A binder for this site on a PDZ domain-containing protein from Pseudomonadota faces mixed chemistry. Greasy methionine, valine and proline side chains lie beside a charged arginine and polar backbone groups, so covering the first kind risks cutting the others off from water.

Target sequence: MSGSGGGGGGGGGAADWDISCDTLVIETQLTSPNAAVIAGIQVNDVLPVESRQMNGMTVVVVVHNGQVAGGLAAPQLQRLRECMNAGTDYEAKVLSKSNGQVRVSVRPVSL

Starting binder, 91 residues: NNYYDPKRLEKLLKEFKKMMKDLLKDLKKKEEKSKKIVKFAKKNFNIDAAQIVNLASIKATDAYLKGEKDLEPIMEQLREELKRYYEALSQ

The predicted pose of the binder on its target:
């Protein structure tokens, strides 16, 4: 119960609770945004986040009407992949759209 | 290899541009040449950055099929996306 045990330096327990799938939020700009797809997207739209096979690589993307709007890249992306593989669904809320670029907030889907 | 080196990044971007030009010249061999680009990405970048490179190649191919022959806008966006990603990793 003492903080000394928790202060044992970089223990797995602290990392585990800091990366809870239920609290993971990522704010980032879409990579390779698809101009035709993002033309139909508005600020405050909520779009699914999916894993897709593209050119034989699994990629994490934001989708609108079944089509890839752009990719997700951020320091937390590996954790996002782990959480999605464990069964947590994520969605992207559009924060801004300017000059062909889209910024989103990625967070768990509320049940 | 997973960390920022501006000289190495520019060398890799030049190599990627050459591979994209070759893919676009002969779309009949698109699948074969796309495999080479993905292999290059996986060899030279971590999984997250390799995803950025892969999506850029797909966007470039789509733009070319729609009549956009100039790769420079794609290259500039790819450079900026990779730079932003690596700078974020350094924080």
């Amino acid at each position: 119960m003492s903080g000394s045990g928790g202060g044992g330096g970089g223990g797995g327990g602290a990392a585990d609770w800091d990366i809870s799938c239920d609290t993971l939020v990522i704010e980032t700009q879409l990579t390779s945004p698809n101009a035709a797809v993002i033309a139909g997207i508005q600020v405050n739209d909520v779009l699914p986040v999916e894993s897709r096979q593209m050119n034989g690589m699994t990629v994490v993307v934001v989708v609108h009407n079944g089509q890839v709007a752009g990719g997700l890249a951020a320091p937390q992306l590996q954790r996002l992949r782990e959480c999605m593989n464990a069964g947590t669904d994520y969605e992207a809320k559009v924060l801004s759209k300017s000059n062909g670029q889209v910024r989103v907030s990625v967070r768990p889907v509320s049940l | 290899n997973n960390y920022y080196d501006p000289k190495r990044l520019e060398k890799l971007l030049k190599e990627f541009k050459k591979m994209m030009k070759d893919l676009l010249k002969d779309l009949k061999k698109k699948e074969e040449k796309s495999k080479k680009i993905v292999k290059f990405a996986k060899k030279n970048f971590n999984i997250d950055a390799a995803q950025i490179v892969n999506l850029a190649s797909i966007k470039a191919t789509d733009a070319y099929l729609k009549g956009e022959k100039d790769l420079e806008p794609i290259m500039e966006q790819l450079r900026e996306e990779l730079k932003r990603y690596y700078e974020a990793l350094s924080q």

All structures and binding outcomes here come from a model, and none has been measured.

The binder's helix 3 runs through the middle of the interface. Helix 2 flanks it at target Asn55 and Met57, while helix 4 reaches the target loops around Ser32 and Pro75. Every mutation is in the binder, and each mutant is made from the running best and compared with it.

## Mutant 1: positions 48 and 58

Helix 3 takes arginine in place of Asp48, which touches target Leu77 and forms a salt bridge with target Arg81, and leucine in place of Ile58, which rests on target Met54 and Asn55. Predicted affinity falls sharply. No reliable pose emerges, plausibly because two positive charges now face each other.

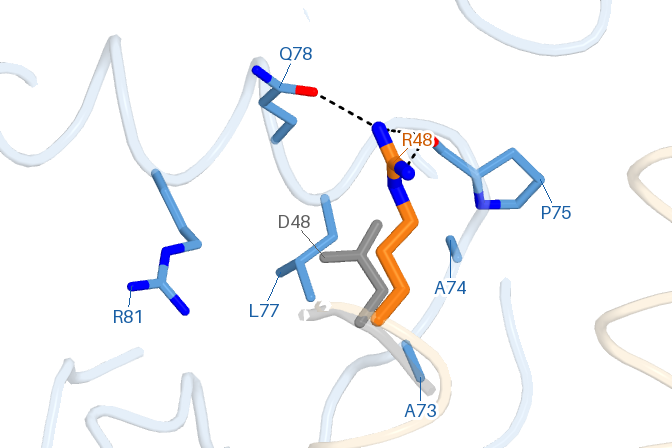
Arginine in place of Asp48 near target Leu77 and Arg81, with the old side chain gray, the new one orange and target residues blue. In every panel, a dashed line is a polar contact in that particular model; the text follows the consensus of the predictions, so the two can differ.

## Mutant 2: positions 48 and 58

This mutant has glutamate in place of Asp48, the partner of target Arg81, and methionine in place of Ile58, beside target Met54 and Asn55. It is expected to be a much weaker binder. It docks differently, with Glu48 at target Met54, Asn55, Met57 and Val59, and Met58 at target Trp17 and Gln78. Keeping the charge may not be enough.

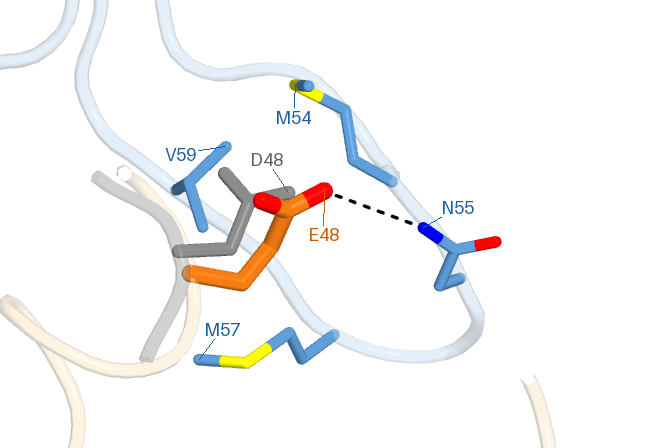
Glutamate in place of Asp48 near target Met54, Asn55, Met57 and Val59, with the old binder overlaid on the new pose.

## Mutant 3: positions 50 and 56

Helix 3 receives valine in place of Ala50, which grazes target Met57, and lysine in place of Ala56, whose backbone hydrogen-bonds to target Ser32. The pair is predicted to impair binding severely. The model cannot place the binder confidently, perhaps because one of the larger side chains lacks room.

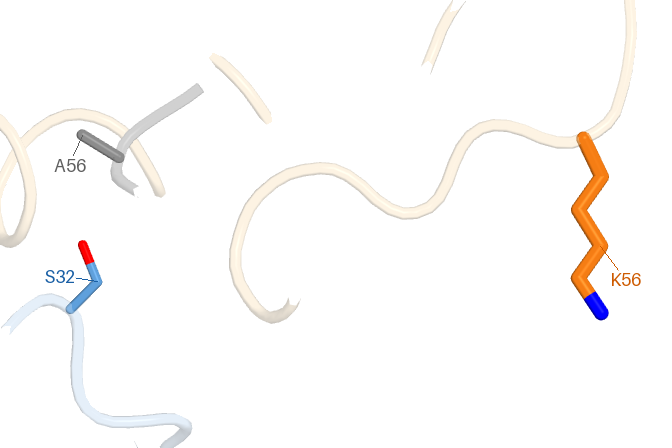
Lysine in place of Ala56 beside target Ser32, overlaid on the earlier pose.

## Mutant 4: positions 28 and 34

The mutations are proline in place of Lys28, a loop residue without lasting target contact, and asparagine in place of Ser34, which brushes target Asn55 from helix 2. Predicted affinity rises greatly, and this becomes the running best. Asn34 settles against target Asn55, while Pro28 stays off the interface. Binder Gln77 gains a hydrogen bond to target Ser32, and binder Ile47 leaves target Arg81. Asparagine's longer reach, a stiffer loop or both could be responsible.

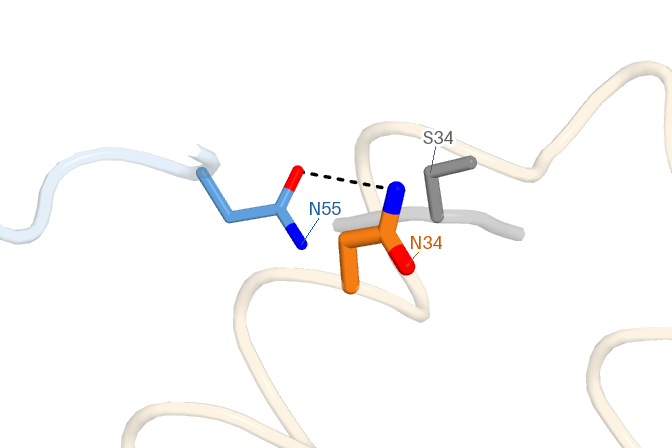
Asparagine in place of Ser34 beside target Asn55.

## Mutant 5: positions 51 and 88

Here glutamate stands in place of Gln51, and leucine in place of Ala88. Gln51 touches target Val59 and hydrogen-bonds to target Arg81 and the backbone of target Val60 and Leu72; Ala88 meets target Pro75. A far weaker binder is expected. Leu88 keeps its contact, and Glu51 forms a salt bridge with target Arg81 but loses the Leu72 bond. The amide's hydrogen-bond donor may be worth more than the added charge.

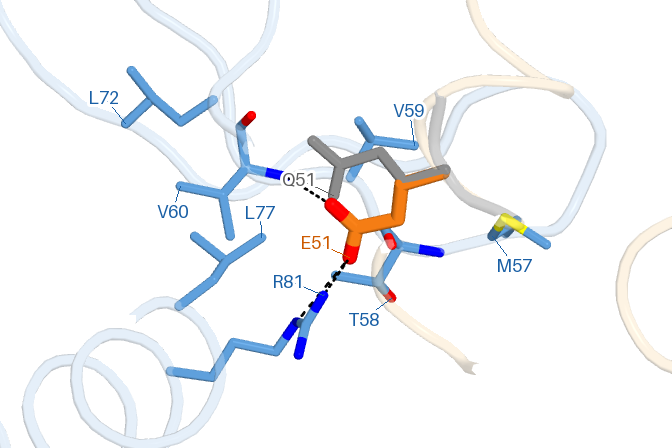
Glutamate in place of Gln51 among target Val59, Val60, Leu72 and Arg81.

## Mutant 6: positions 58 and 59

Helix 3 carries tryptophan in place of Ile58, which lies against target Met54 and Asn55, and alanine in place of Lys59, which touches target Ser32 and bonds to the target's Pro33 backbone. Predicted affinity is essentially unchanged, and neither mutation is kept. Trp58 retains the packing and adds a hydrogen bond to target Asn55, while Ala59 hardly reaches the target. Gain and loss may cancel.

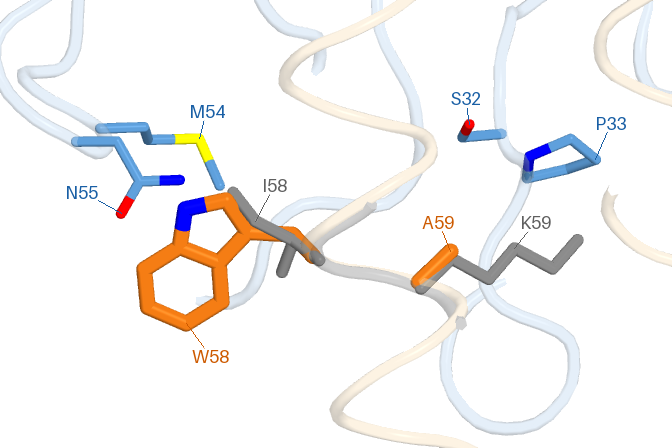
Tryptophan in place of Ile58 and alanine in place of Lys59, with target Ser32, Pro33, Met54 and Asn55.

## Mutant 7: positions 34 and 48

Serine returns in place of Asn34, the neighbor of target Asn55, alongside leucine in place of Asp48, which engages target Leu77 and Arg81. This is predicted to diminish binding greatly. There is no dependable pose. Leucine cannot form the salt bridge, and the reversion may add to the cost.

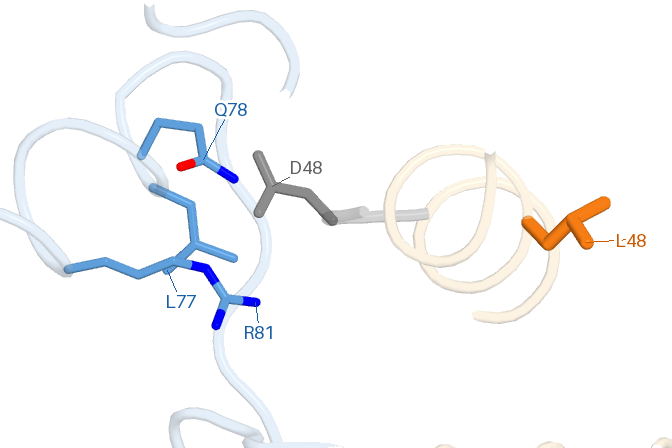
Leucine in place of Asp48 near target Leu77, Gln78 and Arg81, overlaid on the earlier pose.

## Mutant 8: positions 38 and 50

This mutant combines alanine in place of Val38, which contacts target Asn55, with leucine in place of Ala50, at the edge of target Met57. Predicted affinity falls steeply. Leu50 now presses on that methionine, but binder Lys42 loses it and Ala38 only skims the target, suggesting a loosened helix 2.

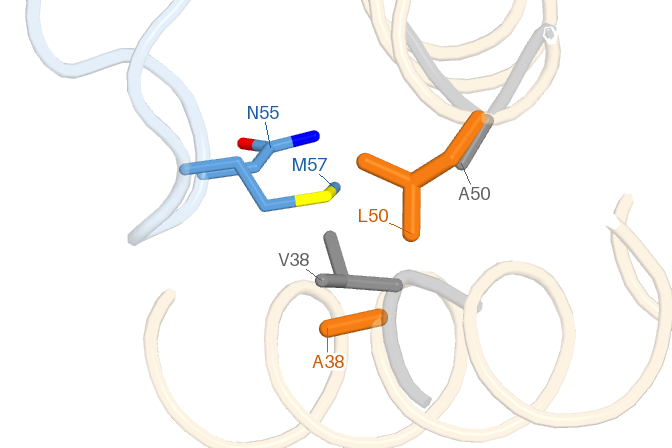
Alanine in place of Val38 and leucine in place of Ala50, with target Asn55 and Met57.

## Mutant 9: positions 55 and 81

Glutamate goes in place of Leu55, which covers target Met54, and glutamine in place of Glu81, which meets target Thr31 and the Ser32 backbone. The result is expected to be a weaker binder. Both new residues hydrogen-bond to target Ser32, but binder Ala56 loses its bond there and Glu55 abandons the methionine. New polar bonds seem not to repay the lost contacts.

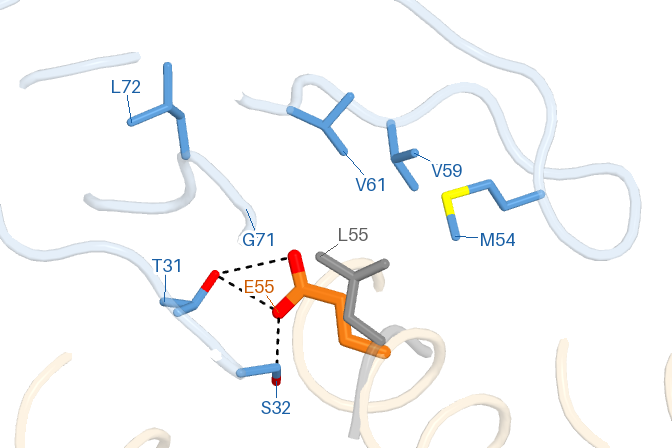
Glutamate in place of Leu55 near target Thr31, Ser32 and Met54.

## Mutant 10: positions 50 and 55

Helix 3 has leucine in place of Ala50, just within reach of target Met57, and isoleucine in place of Leu55, which sits on target Met54. Predicted affinity falls a long way, and no convincing pose is found. Bulk at position 50 or branching close to the backbone at 55 could spoil the fit.

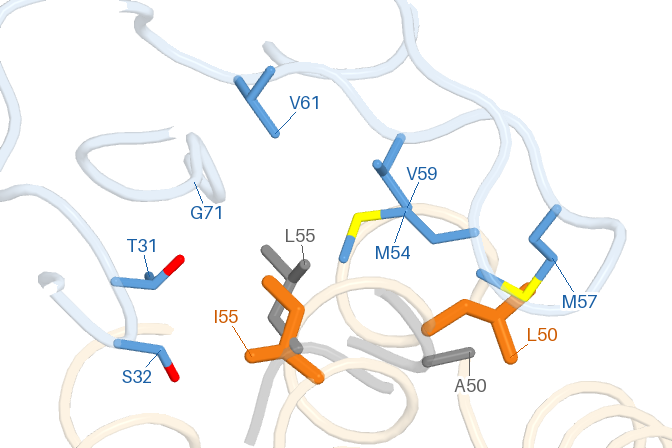
Isoleucine in place of Leu55 and leucine in place of Ala50, with target Met54, Met57 and Val59.

## Mutant 11: positions 48 and 77

Glutamate appears in place of Asp48, which pairs with target Arg81, with proline in place of Gln77, which bonds to target Ser32. Together they are predicted to impair binding heavily. The pose changes, Glu48 again lands by target Met54 and Met57, and Pro77 makes no stable contact. Proline may disturb helix 4, but the resemblance to mutant 2 suggests that glutamate is too long here.

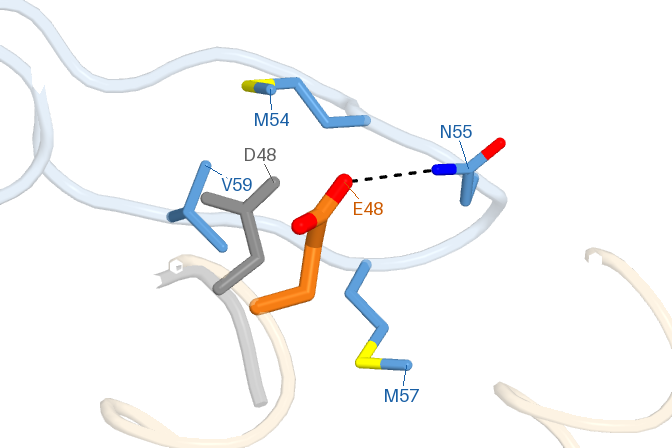
Glutamate in place of Asp48 near target Met54, Asn55 and Met57, with the old binder overlaid on the new pose.

## Mutant 12: positions 54 and 77

The mutations are valine in place of Asn54 and glutamate in place of Gln77. Asn54 touches target Met57 and hydrogen-bonds to target Asn55 and the Met54 backbone; Gln77 bonds to target Ser32. The pair is predicted to boost binding, and both join the running best. Val54 keeps only the Met57 contact, Glu77 lightly brushes the target, and binder Ile47 regains target Arg81. A nonpolar neighbor may suit the methionine, and the lost hydrogen bonds may have offered little over bonds to water, but neither mutation is tested alone.

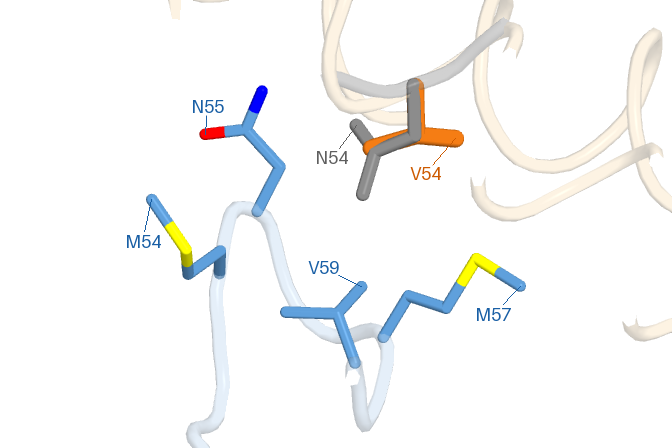
Valine in place of Asn54 near target Met54, Asn55 and Met57.

## Mutant 13: positions 38 and 50

This mutant puts leucine in place of Val38, next to target Asn55, and phenylalanine in place of Ala50, which grazes target Met57. Predicted affinity falls. Leu38 holds its contact and Phe50 lies on the methionine, but binder Asn34 and Ile47 lose their partners. The added bulk may nudge them away.

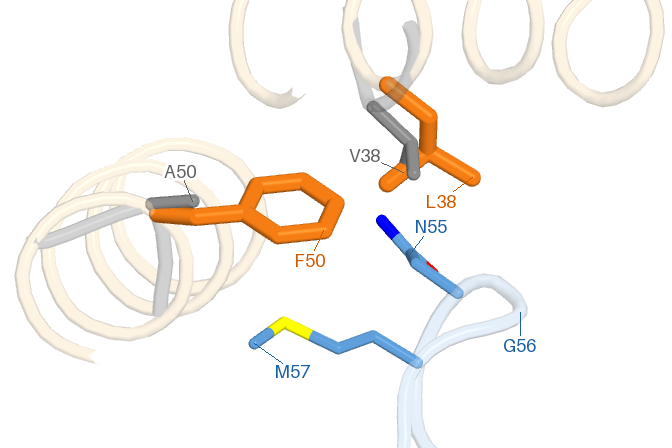
Leucine in place of Val38 and phenylalanine in place of Ala50 near target Asn55 and Met57, with the old binder overlaid on the new pose.

## Mutant 14: positions 51 and 54

Helix 3 takes aspartate in place of Gln51, which bonds to the backbone of target Val60 and Leu72, and histidine in place of Val54, which touches target Met57. A much weaker binder is expected. Asp51 forms a salt bridge with target Arg81, and His54 bonds to the backbone of target Met54 and Asn55. Both of glutamine's backbone bonds vanish, however, probably because aspartate is shorter and has no donor.

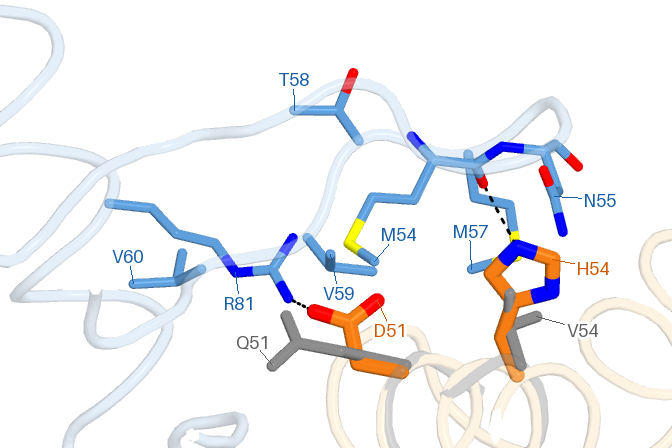
Aspartate in place of Gln51 and histidine in place of Val54, with target Met54, Asn55, Val60 and Arg81.

## Mutant 15: positions 50 and 59

Two acids enter: aspartate in place of Ala50, bordering target Met57, and glutamate in place of Lys59, which contacts target Ser32 and Pro33. They are predicted to diminish binding. Asp50 lies against the methionine, and Glu59 trades the bond to target Pro33 for one to Ser32. Holding a charge against a nonpolar side chain is one likely cost.

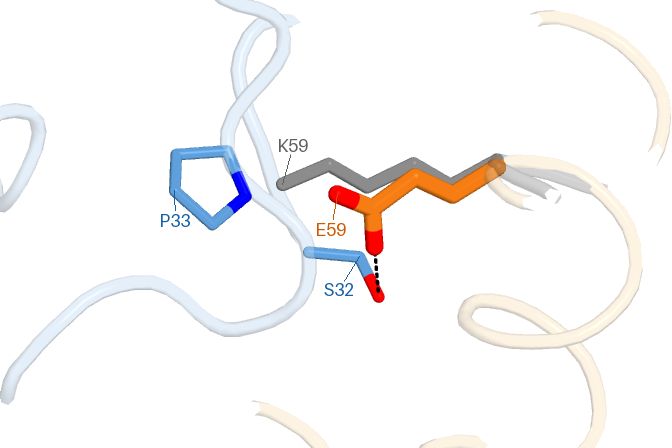
Glutamate in place of Lys59 beside target Ser32 and Pro33.

## Mutant 16: positions 51 and 89

Histidine sits in place of Gln51, the backbone partner of target Val60 and Leu72, and glutamine in place of Leu89, which covers target Pro75. Predicted affinity falls markedly. His51 touches target Met57, Val59 and Leu77 and bonds to Arg81, but makes neither backbone bond, while Gln89 scarcely reaches the proline. Either loss could explain the result.

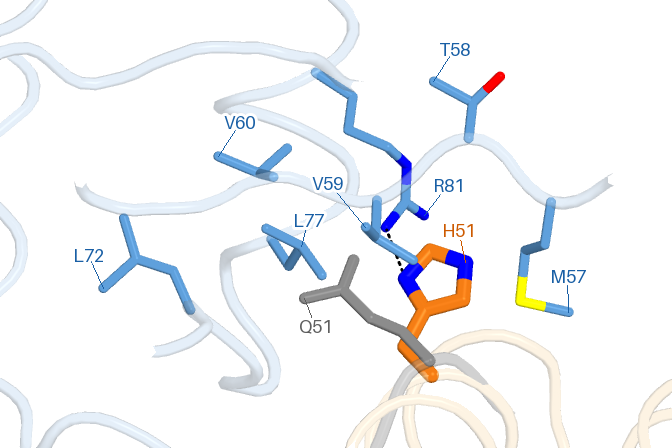
Histidine in place of Gln51 among target Val59, Val60, Leu72 and Arg81.

## Mutant 17: positions 48 and 55

This mutant has tyrosine in place of Asp48, which meets target Leu77 and Arg81, and phenylalanine in place of Leu55, which rests on target Met54. It is expected to be a far weaker binder. Its pose is uncertain; removing the acid probably hurts, and the rings may crowd the interface.

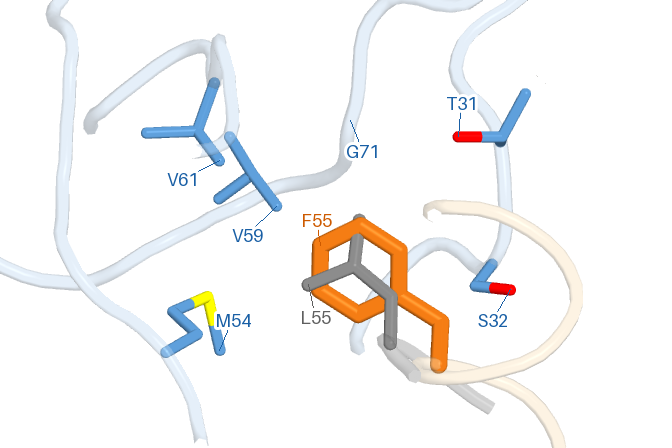
Phenylalanine in place of Leu55 near target Thr31, Met54 and Val59.

## The resulting design

The overall best is mutant 12, with proline in place of Lys28, asparagine in place of Ser34, valine in place of Asn54 and glutamate in place of Gln77. Its interface is modelled confidently, and it is expected to be a much stronger binder than the starting design.

Final sequence: NNYYDPKRLEKLLKEFKKMMKDLLKDLPKKEEKNKKIVKFAKKNFNIDAAQIVVLASIKATDAYLKGEKDLEPIMEELREELKRYYEALSQ

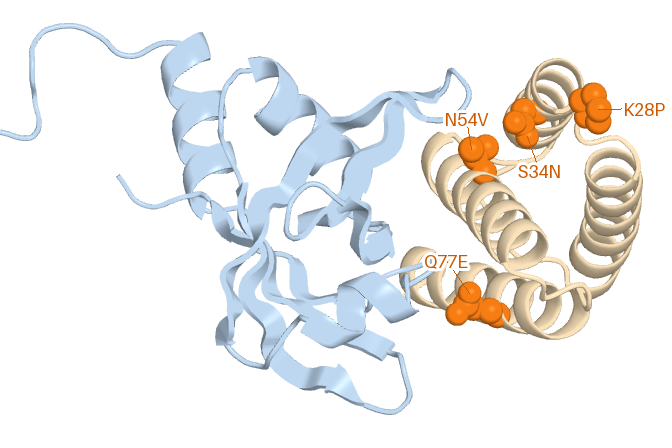
The final complex, with the target pale blue, the binder pale orange and the mutated side chains as orange spheres.

## What this target wants

The predictions favor two polar anchors on binder helix 3: a short acid, Asp48, against target Arg81, and a neutral amide, Gln51, reaching the backbone of target Val60 and Leu72. Around them they favor moderately sized nonpolar side chains, with binder Val54 on target Met57 and binder Leu55 on target Met54. On the flanks, binder Asn34 and Val38 meet target Asn55, binder Glu81 bonds to target Ser32, and binder Ala88 and Leu89 cover target Pro75. Binder Pro28 may help indirectly, and positions 58 and 59 show some tolerance.

The predictions argue against replacing either anchor, even with a close relative, enlarging binder Ala50 or Ala56, or giving position 55 a charge, a ring or different branching. Because every mutation comes paired with another, these preferences are inferences, firmest where several substitutions at one position agree.